The target is a putative secreted P60-like protein from Mycobacterium, possibly just one domain of it. The site spans a helix, neighboring strands and adjoining loops, and the binder is a 122-residue nanobody.

Target sequence: MAHGPGVALAKLRLPSPSGRAGIAVHAALSRLGRPYVWGATGPNQFDCSGLVQWAYAQAGVHLDRTTYQQINEGIPVPRSQVRPGDLVFPHPGHVQLAIGNNLVVEAPHAGASVRVSSLGNNVQIRRPLSGR

Starting nanobody: QVQLVESGGGSVQPGESLRLSCQASGRIEDLISVAWYRQAPGKQRELVARILVFGDKNYGDSAWGRFTISRDNTRNTVYLQMTSLNVEDTAVYYCNGAKIGPYPVPSLVSYWGRGTQVTVSS

Structure prediction before any mutation:
Amino acid sequence: MAHGPGVALAKLRLPSPSGRAGIAVHAALSRLGRPYVWGATGPNQFDCSGLVQWAYAQAGVHLDRTTYQQINEGIPVPRSQVRPGDLVFPHPGHVQLAIGNNLVVEAPHAGASVRVSSLGNNVQIRRPLSGR
Amino acid sequence: QVQLVESGGGSVQPGESLRLSCQASGRIEDLISVAWYRQAPGKQRELVARILVFGDKNYGDSAWGRFTISRDNTRNTVYLQMTSLNVEDTAVYYCNGAKIGPYPVPSLVSYWGRGTQVTVSS
Repeated sequence: MAHGPGVALAKLRLPSPSGRAGIAVHAALSRLGRPYVWGATGPNQFDCSGLVQWAYAQAGVHLDRTTYQQINEGIPVPRSQVRPGDLVFPHPGHVQLAIGNNLVVEAPHAGASVRVSSLGNNVQIRRPLSGR
Repeated sequence: QVQLVESGGGSVQPGESLRLSCQASGRIEDLISVAWYRQAPGKQRELVARILVFGDKNYGDSAWGRFTISRDNTRNTVYLQMTSLNVEDTAVYYCNGAKIGPYPVPSLVSYWGRGTQVTVSS
């Protein structure tokens, strides 16, 4: 018998990598409309790498602070295999979070807010959680 | 469950205009994206236009310069204004909506309407 309702034992276990990616995606999307601020790491203001770091922190996953460190996280993934939760780098100084359907969420630059954008064609992609 | 209902299709002559509507059963601003796709006989379904939750728009090659997507949150409706229609625009037009899945599922969930026929013939 499962402990408590059928999901009670799951509450006591650490989320799977896809479950952690889902938590990060949900966290980032909860911040839509929050302002971009250089150097900010949340919960109400973000720069690009700060949003990604904060989102994964909600899932108990520590990512490094800067995009230049984050581009080396996890494993490289070809664009054709992108999944929600993957880190997307349109260039080395910018990071976005994949959310599926060829979409990303990002804190793009000063003067803008956290927003949903299209996944670019020429991007580097990293999957921070290796298991599945 | 989101239901999407297309309307506004019909038969027109080349050069004429049509406005398609996609009405959502829930709040349309809760969708990450709303898009129009089309499928002509014997062809694959292709993106026509997409509007993202913050208003950014993407257009497929088929819509180039002739079609405009817009959203009216108070009516829970997304519109596709089509102008300068030609015979190649004859297709079934489908509304697609995408929403974040239930927490903590990482995938978006897609919802499709049943489609509305657009026929352009002289």

All structures here are predicted, and every binding outcome is computed from them rather than measured. Numbering runs sequentially along each chain and follows no antibody scheme.

At the start, CDR2 lies against the strand carrying target V116 and S118, CDR3 covers the helix around target H26, and I32 of CDR1 bridges the two surfaces. Each trial mutates the baseline, the best design so far.

Trial 1 makes R50->Y/D56->N in CDR2, and the predicted grip on the target is far looser. R50 hydrogen-bonds to target S118, whereas D56 only grazes target V116. Tyrosine lacks arginine's charge and flexible reach, which may matter, but the variant has no reliable pose to inspect. The baseline stays.

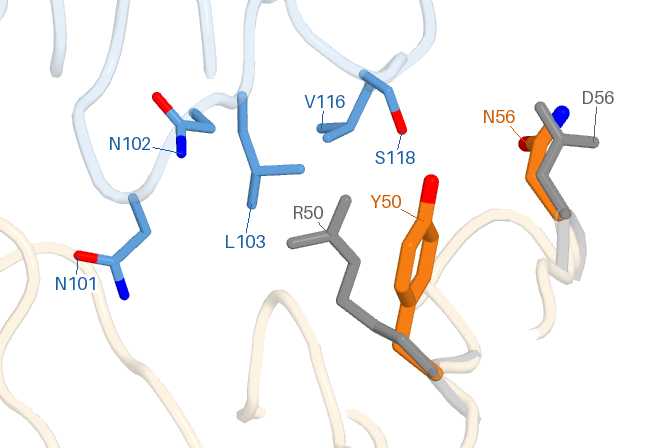
R50->Y/D56->N overlaid on the baseline pose, with old side chains in gray, new ones in orange, and target N101, N102, L103, V116 and S118 in blue. Each close-up shows one of several predicted models, with close polar atoms joined by dashes; the description keeps to bonds found in a majority of the models.

Trial 2, F54->I/Y103->W, likely disfavors complex formation. In CDR2, F54 rests on target L32, G33 and R115, while isoleucine finds no lasting partner. In CDR3, Y103 lies against target I23 and H26, while tryptophan meets S30 farther along the helix. The pose shifts, gaining some packing around target L103 and S118 and losing some at V116 and H26. The exchange appears unprofitable, and neither mutation is kept.

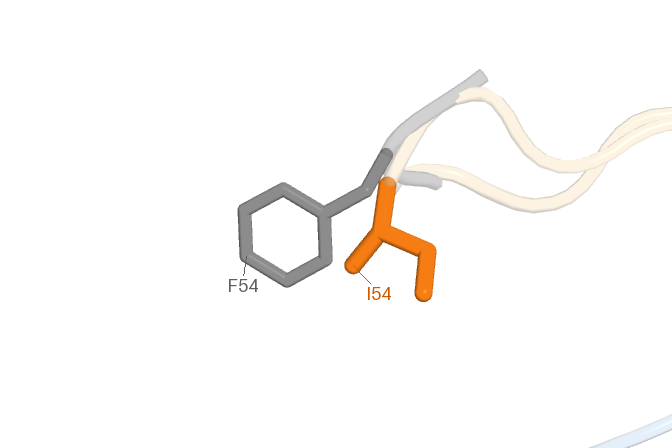
F54->I with the old binder overlaid on the new pose and no target residue near enough to draw.

Trial 3 gives the S33->L/P106->K variant: a drop, predicted to bind far worse. S33 in CDR1 only brushes target L103, and P106 in CDR3 sits against target G22 and P84. No dependable complex emerges. Leucine may crowd the interface, or a flexible, charged lysine may be a poor substitute for the compact proline ring.

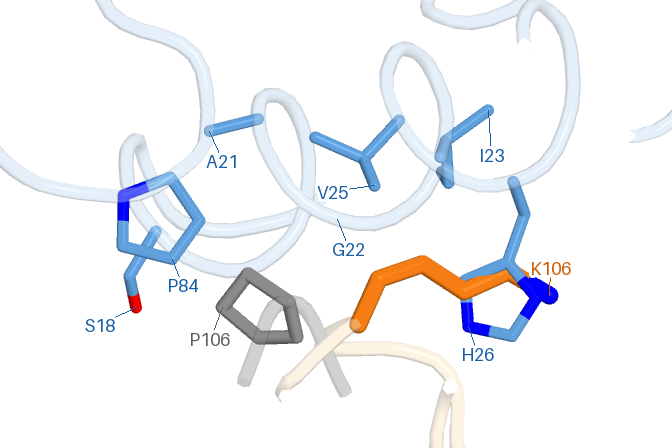
P106->K overlaid on the baseline pose, near target G22, H26 and P84.

Should the binder carry L52->F/F54->P, as in trial 4, its affinity is expected to fall sharply. In the baseline, L52 nestles among target L103, V116 and S117, and F54 covers the patch around target L32. Proline removes an aromatic ring and constrains the backbone, so it could distort CDR2. The variant cannot be placed with confidence, however, and neither mutation can be singled out.

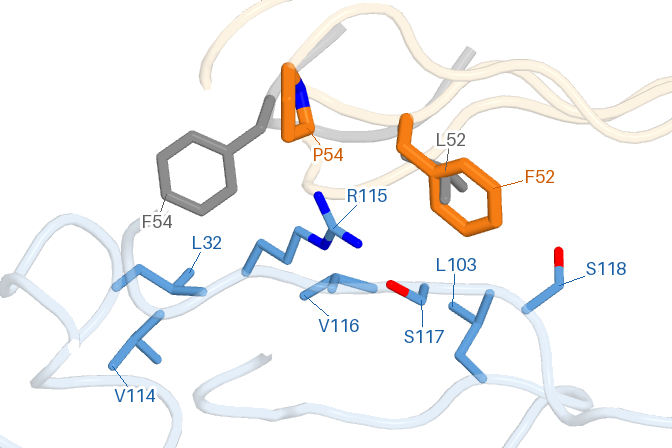
L52->F/F54->P with target L32, L103, R115, V116 and S117.

In trial 5, after I100->N/P106->Y in CDR3, modelled binding deteriorates. Asparagine keeps isoleucine's contacts with target H26 and L29 and adds a hydrogen bond to the H26 backbone. Tyrosine retains target G22 but gives up P84, and binder V105 loses its backbone hydrogen bond to H26. The new bond may not repay those losses and the cost of partly burying an amide. The starting design remains the baseline.

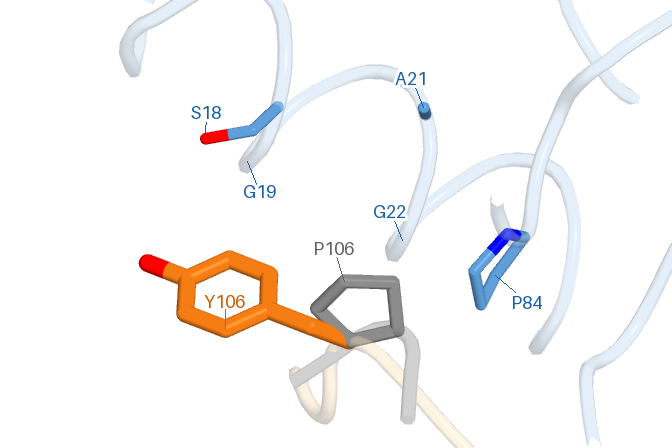
P106->Y with target S18, G22 and P84.

Trial 6 makes F54->N/V105->E, and the predicted grip is tighter than before. N54 gives up the phenylalanine's packing and merely skims target R115 and V116. Where V105 bonded to target H26 through its backbone, E105 hydrogen-bonds to target S18. Binder R50 takes over from L52 against target L103, and binder L108 gains target G100, although binder V53 and I100 shed some packing. Polar residues at these edges may let the loops settle better, but the credit belongs to the pair. Both enter the baseline.

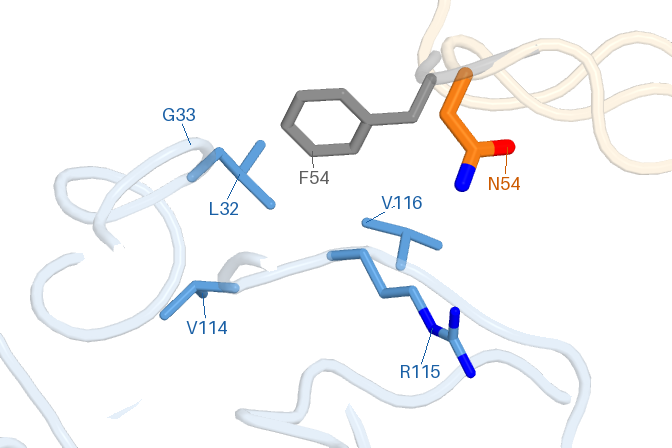
F54->N with target L32, G33, R115 and V116.

Trial 7, L52->I/N54->K/L108->R/S110->A, likely disfavors complex formation strongly. Baseline L52 lies on target V116 and S117, and L108 on target I99, G100 and N101, while N54 and S110 hardly engage. Putting a charge in place of the well-packed L108 is a plausible liability, but with four mutations and no trustworthy pose that remains a guess.

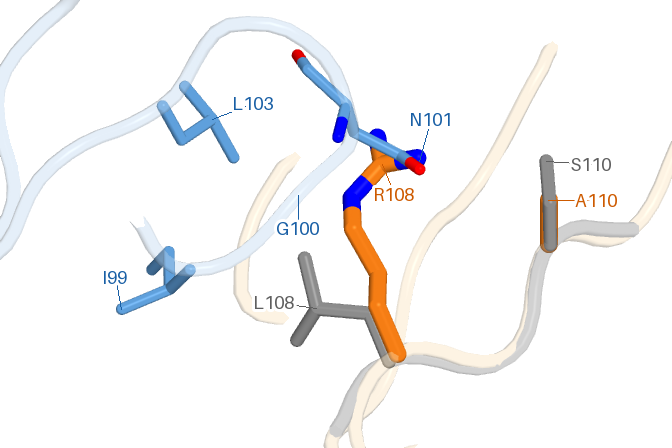
L108->R/S110->A overlaid on the baseline pose, near target I99, G100, N101 and L103.

Trial 8 gives the L52->F/E105->S variant: a drop, computed to bind far worse. It enlarges the CDR2 side chain facing target V116 and S117 and shortens the CDR3 residue that reaches target S18. The prediction settles on no clear arrangement, so the contacts cannot explain the loss.

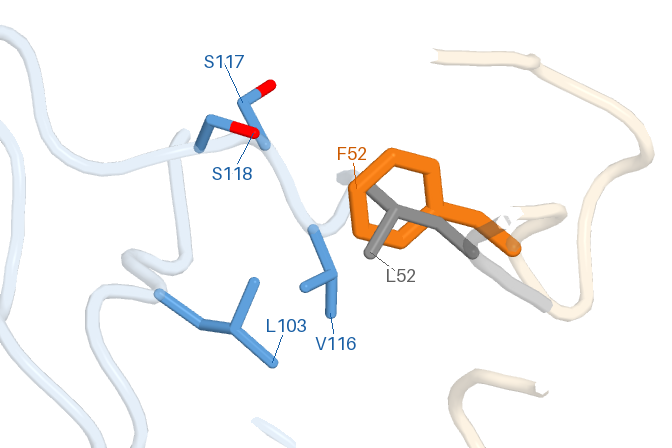
L52->F with target L103, V116, S117 and S118.

Should the binder carry E105->S/S107->R, as in trial 9, its predicted affinity falls steeply. E105 bonds to target S18, and the small S107 tucks against target V25 and P84. Together the mutations make CDR3 more positive and redistribute its bulk, which might unsettle the loop in this baseline. There is no reliable pose to confirm that.

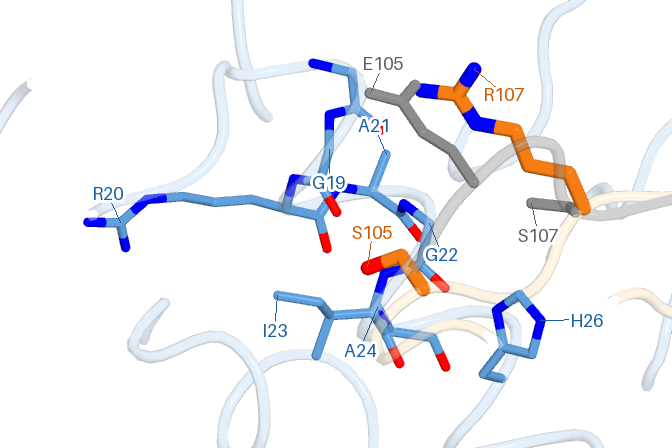
E105->S/S107->R overlaid on the baseline pose, near target S18, G22, I23 and H26.

In trial 10, after S33->M/E105->L, modelled binding deteriorates severely. Leucine's side chain cannot hydrogen-bond to target S18, and methionine needs more room than serine beside target L103. As in trial 3, a bulky residue at binder position 33 accompanies an undefined pose, though again it does not come alone.

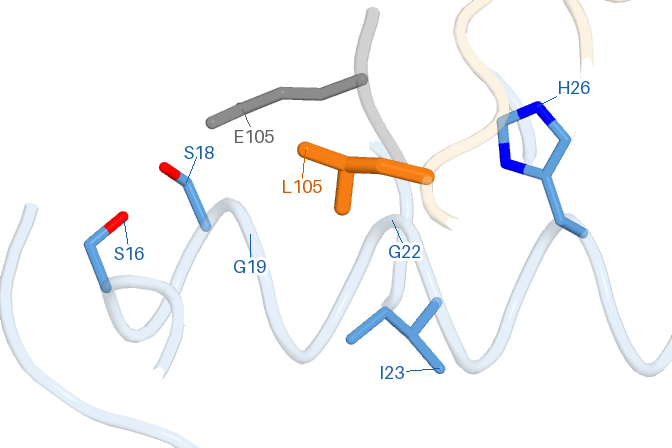
E105->L overlaid on the baseline pose, near target S18, G22 and H26.

Trial 11 makes L52->F/S107->R, and the predicted grip is much looser. Both mutations add volume where the baseline already touches the target, at V116 and S117 on the strand and at V25 and P84 under CDR3. This binder may be unable to accommodate both without other changes, but no convincing complex is available to show it.

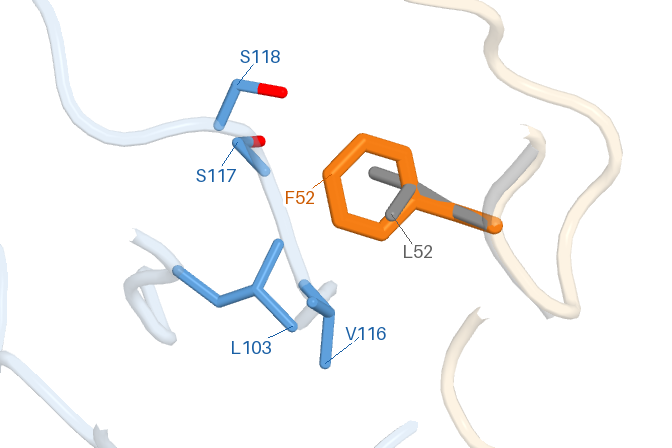
L52->F overlaid on the baseline pose, near target L103, V116, S117 and S118.

Trial 12, S33->T/R50->G/A98->V/P102->M, likely disfavors complex formation. Baseline R50 hydrogen-bonds to the backbone of target N101 and leans on target L103, while the other three residues make only glancing contact. The variant docks differently: T33 meets target L9, G50 and V98 graze target L9 and L12 respectively, and M102 rests on target L32. Removing the arginine plausibly releases an anchor. The trial 6 design remains the baseline.

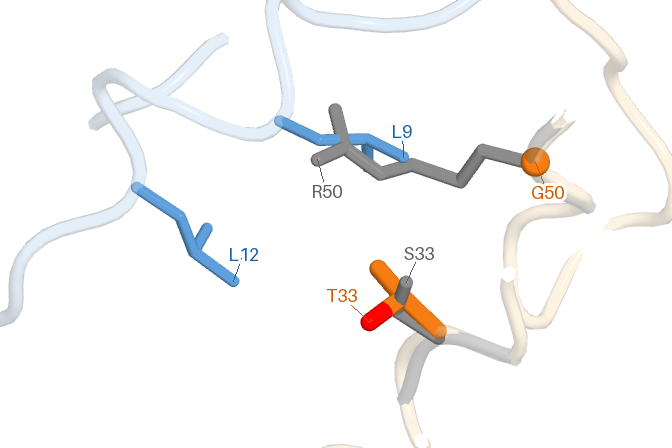
R50->G/S33->T with the old binder overlaid on the new pose, near target L9 and L12.

Trial 13 gives the L52->F/E105->G variant: a drop, predicted to bind far worse. Phenylalanine adds target L103 and S118 to leucine's contacts, and G105 trades the bond to target S18 for a backbone bond to H26. The pose shifts, and binder S107 gains target H26 and the I99 backbone, but R50 loses its bond to target N101. That loss, or glycine's flexibility, may outweigh the gains. Broader contact alone does not ensure a better prediction.

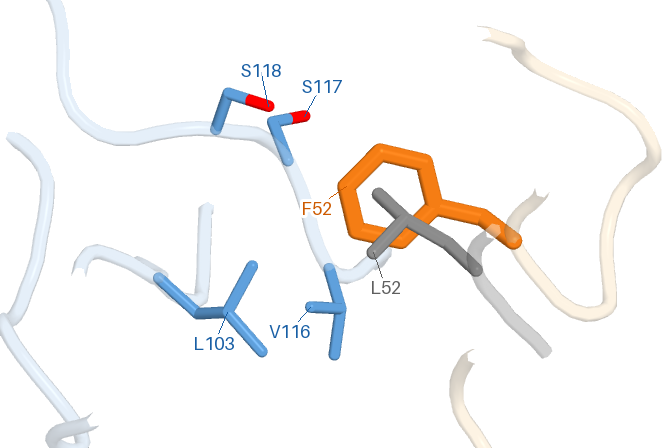
L52->F beside target L103, V116, S117 and S118.

Should the binder carry S107->R/S110->L, as in trial 14, its affinity is expected to rise. R107 leaves the serine's place against target V25 and P84 and only brushes H26 and L29. L110 lies against target N101, which serine scarcely reached. Binder L108 lets go of N101, but framework Y37 now hydrogen-bonds to both its side chain and its backbone, and binder S33 settles on target L103. The gain probably reflects a better fit around this target loop, though neither mutation is tested alone. Both join the baseline.

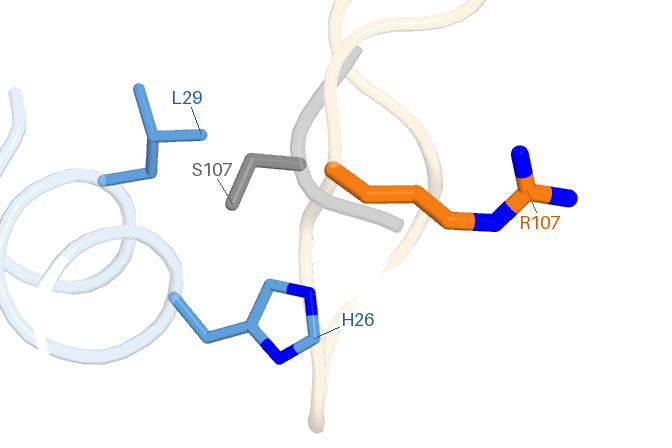
S107->R with the old binder overlaid on the new pose, near target H26 and L29.

In trial 15, after Y59->H/Y103->E/R107->K/L110->N, computed binding deteriorates. H59 in CDR2 loses the backbone hydrogen bond to target N121. E103 hardly reaches target S30, where the tyrosine rests in this baseline, and K107 is as peripheral as the arginine. N110 replaces packing on target N101 with a hydrogen bond, while binder Y37 loses its bonds to that residue. New contacts with target S118 and H26 apparently fail to compensate, so the baseline stands.

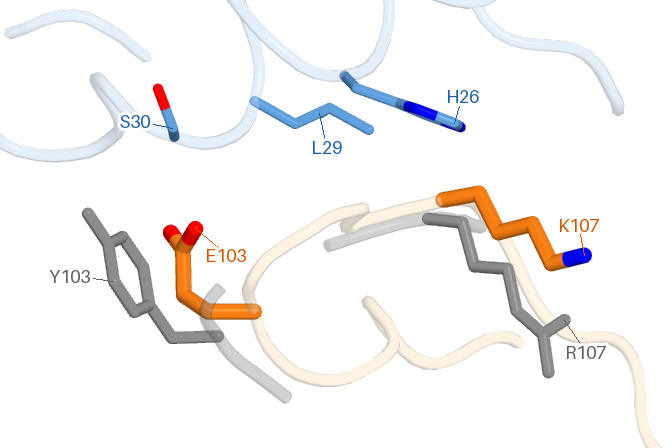
R107->K/Y103->E with target H26, L29 and S30.

Trial 16 makes S33->T/N58->D/Y103->I/L110->I, and the predicted grip is far looser. T33 and I110 retain their contacts with target L103 and N101 respectively, D58 turns packing on target S118 into a hydrogen bond, and I103 loses target S30. As in trial 15, binder R50 gains a bond to S118 while Y37 loses its bonds to the target loop, here at both N101 and N102. The beta-branched replacements may seat the binder less well against that loop.

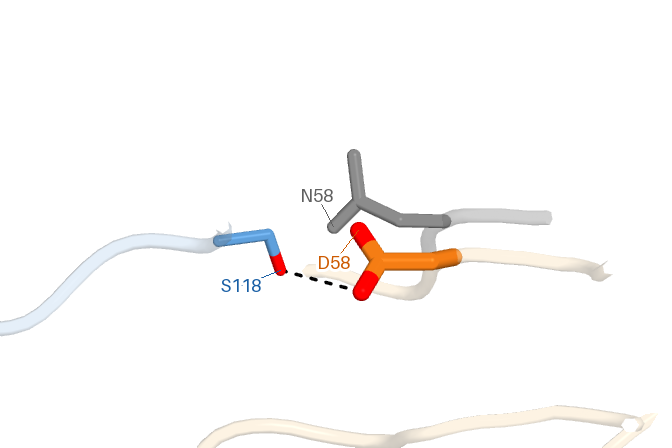
N58->D with target S118.

Trial 17 applies L52->F/E105->S to the current baseline, where it likely disfavors complex formation by a wide margin. Here L52 touches target S117, and E105 has no persistent partner, so a lost glutamate contact cannot be the reason. As in trial 8, the pose is uncertain and the result unexplained.

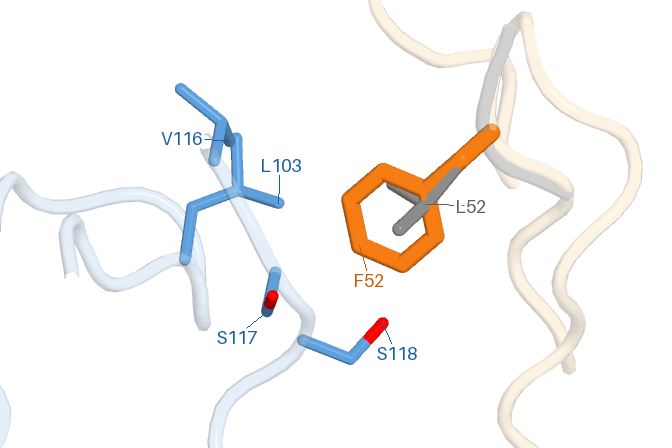
L52->F overlaid on the baseline pose, beside target L103, V116, S117 and S118.

Trial 18 gives the L52->F/N58->S/Y103->G/E105->S variant: a keeper, predicted to bind better. F52 extends beyond target S117 to L103, V116 and S118, and S58 hydrogen-bonds to S118 where asparagine only rested on it. G103 gives up target S30, while S105 gains a hydrogen bond to target H26. Framework Y37 and L47 close against target N102, although binder S33 leaves target L103. The only difference from trial 17 is N58->S/Y103->G, so one or both of those mutations reverse the outcome, perhaps because smaller residues give the loops room to seat F52 and S105. All four are kept.

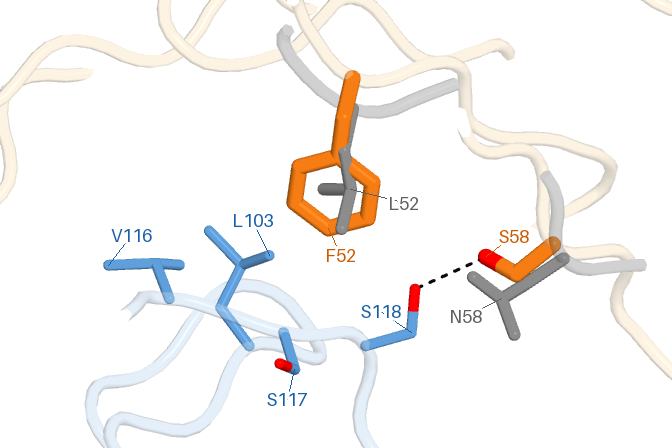
L52->F/N58->S with target L103, V116, S117 and S118.

The trial 18 design is the best overall, with a confidently modelled interface and far better predicted binding than the start. It carries L52->F/F54->N/N58->S/Y103->G/V105->S/S107->R/S110->L.

Final nanobody: QVQLVESGGGSVQPGESLRLSCQASGRIEDLISVAWYRQAPGKQRELVARIFVNGDKSYGDSAWGRFTISRDNTRNTVYLQMTSLNVEDTAVYYCNGAKIGPGPSPRLVLYWGRGTQVTVSS

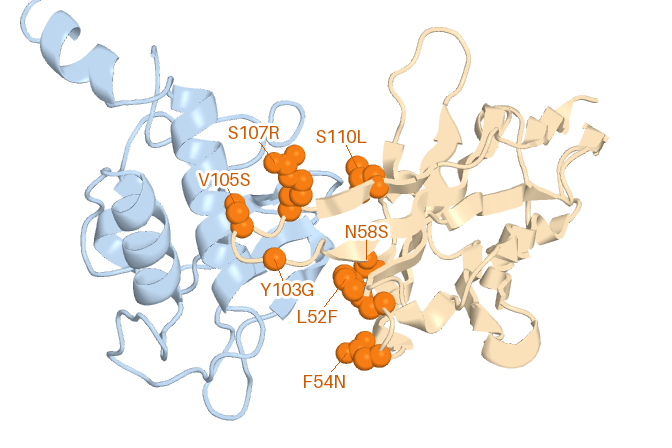
The final complex, with the target in pale blue, the binder in pale orange and side chains that differ from the start as orange spheres.

The predictions favor a binder that surrounds the target's N101 and N102 loop with both hydrogen bonds and nonpolar packing. Binder Y37, R50 and N96 supply the bonds, flanked by leucines at 47 and 110. On the strands they favor hydrophobic cover, with binder F52 over target L103 and V116 to S118, I32 on V116, and L108 on I99 and L103. Polar groups line the edge, where binder S58 bonds to target S118, and D61 and the Y59 backbone to target N121. Along the helix, binder I100 and P106 provide nonpolar contact around target L29, and a small polar S105 meets H26. Aromatic residues at binder positions 54 and 103 appear dispensable.

The predictions disfavor variants that replace R50, P106 or L108, enlarge S33, or break the Y37 hydrogen bonds, although each of these comes with other changes. They also favor combinations over individual residues: F52 and S105 improve predicted binding only in the design that also has small residues at binder positions 58 and 103.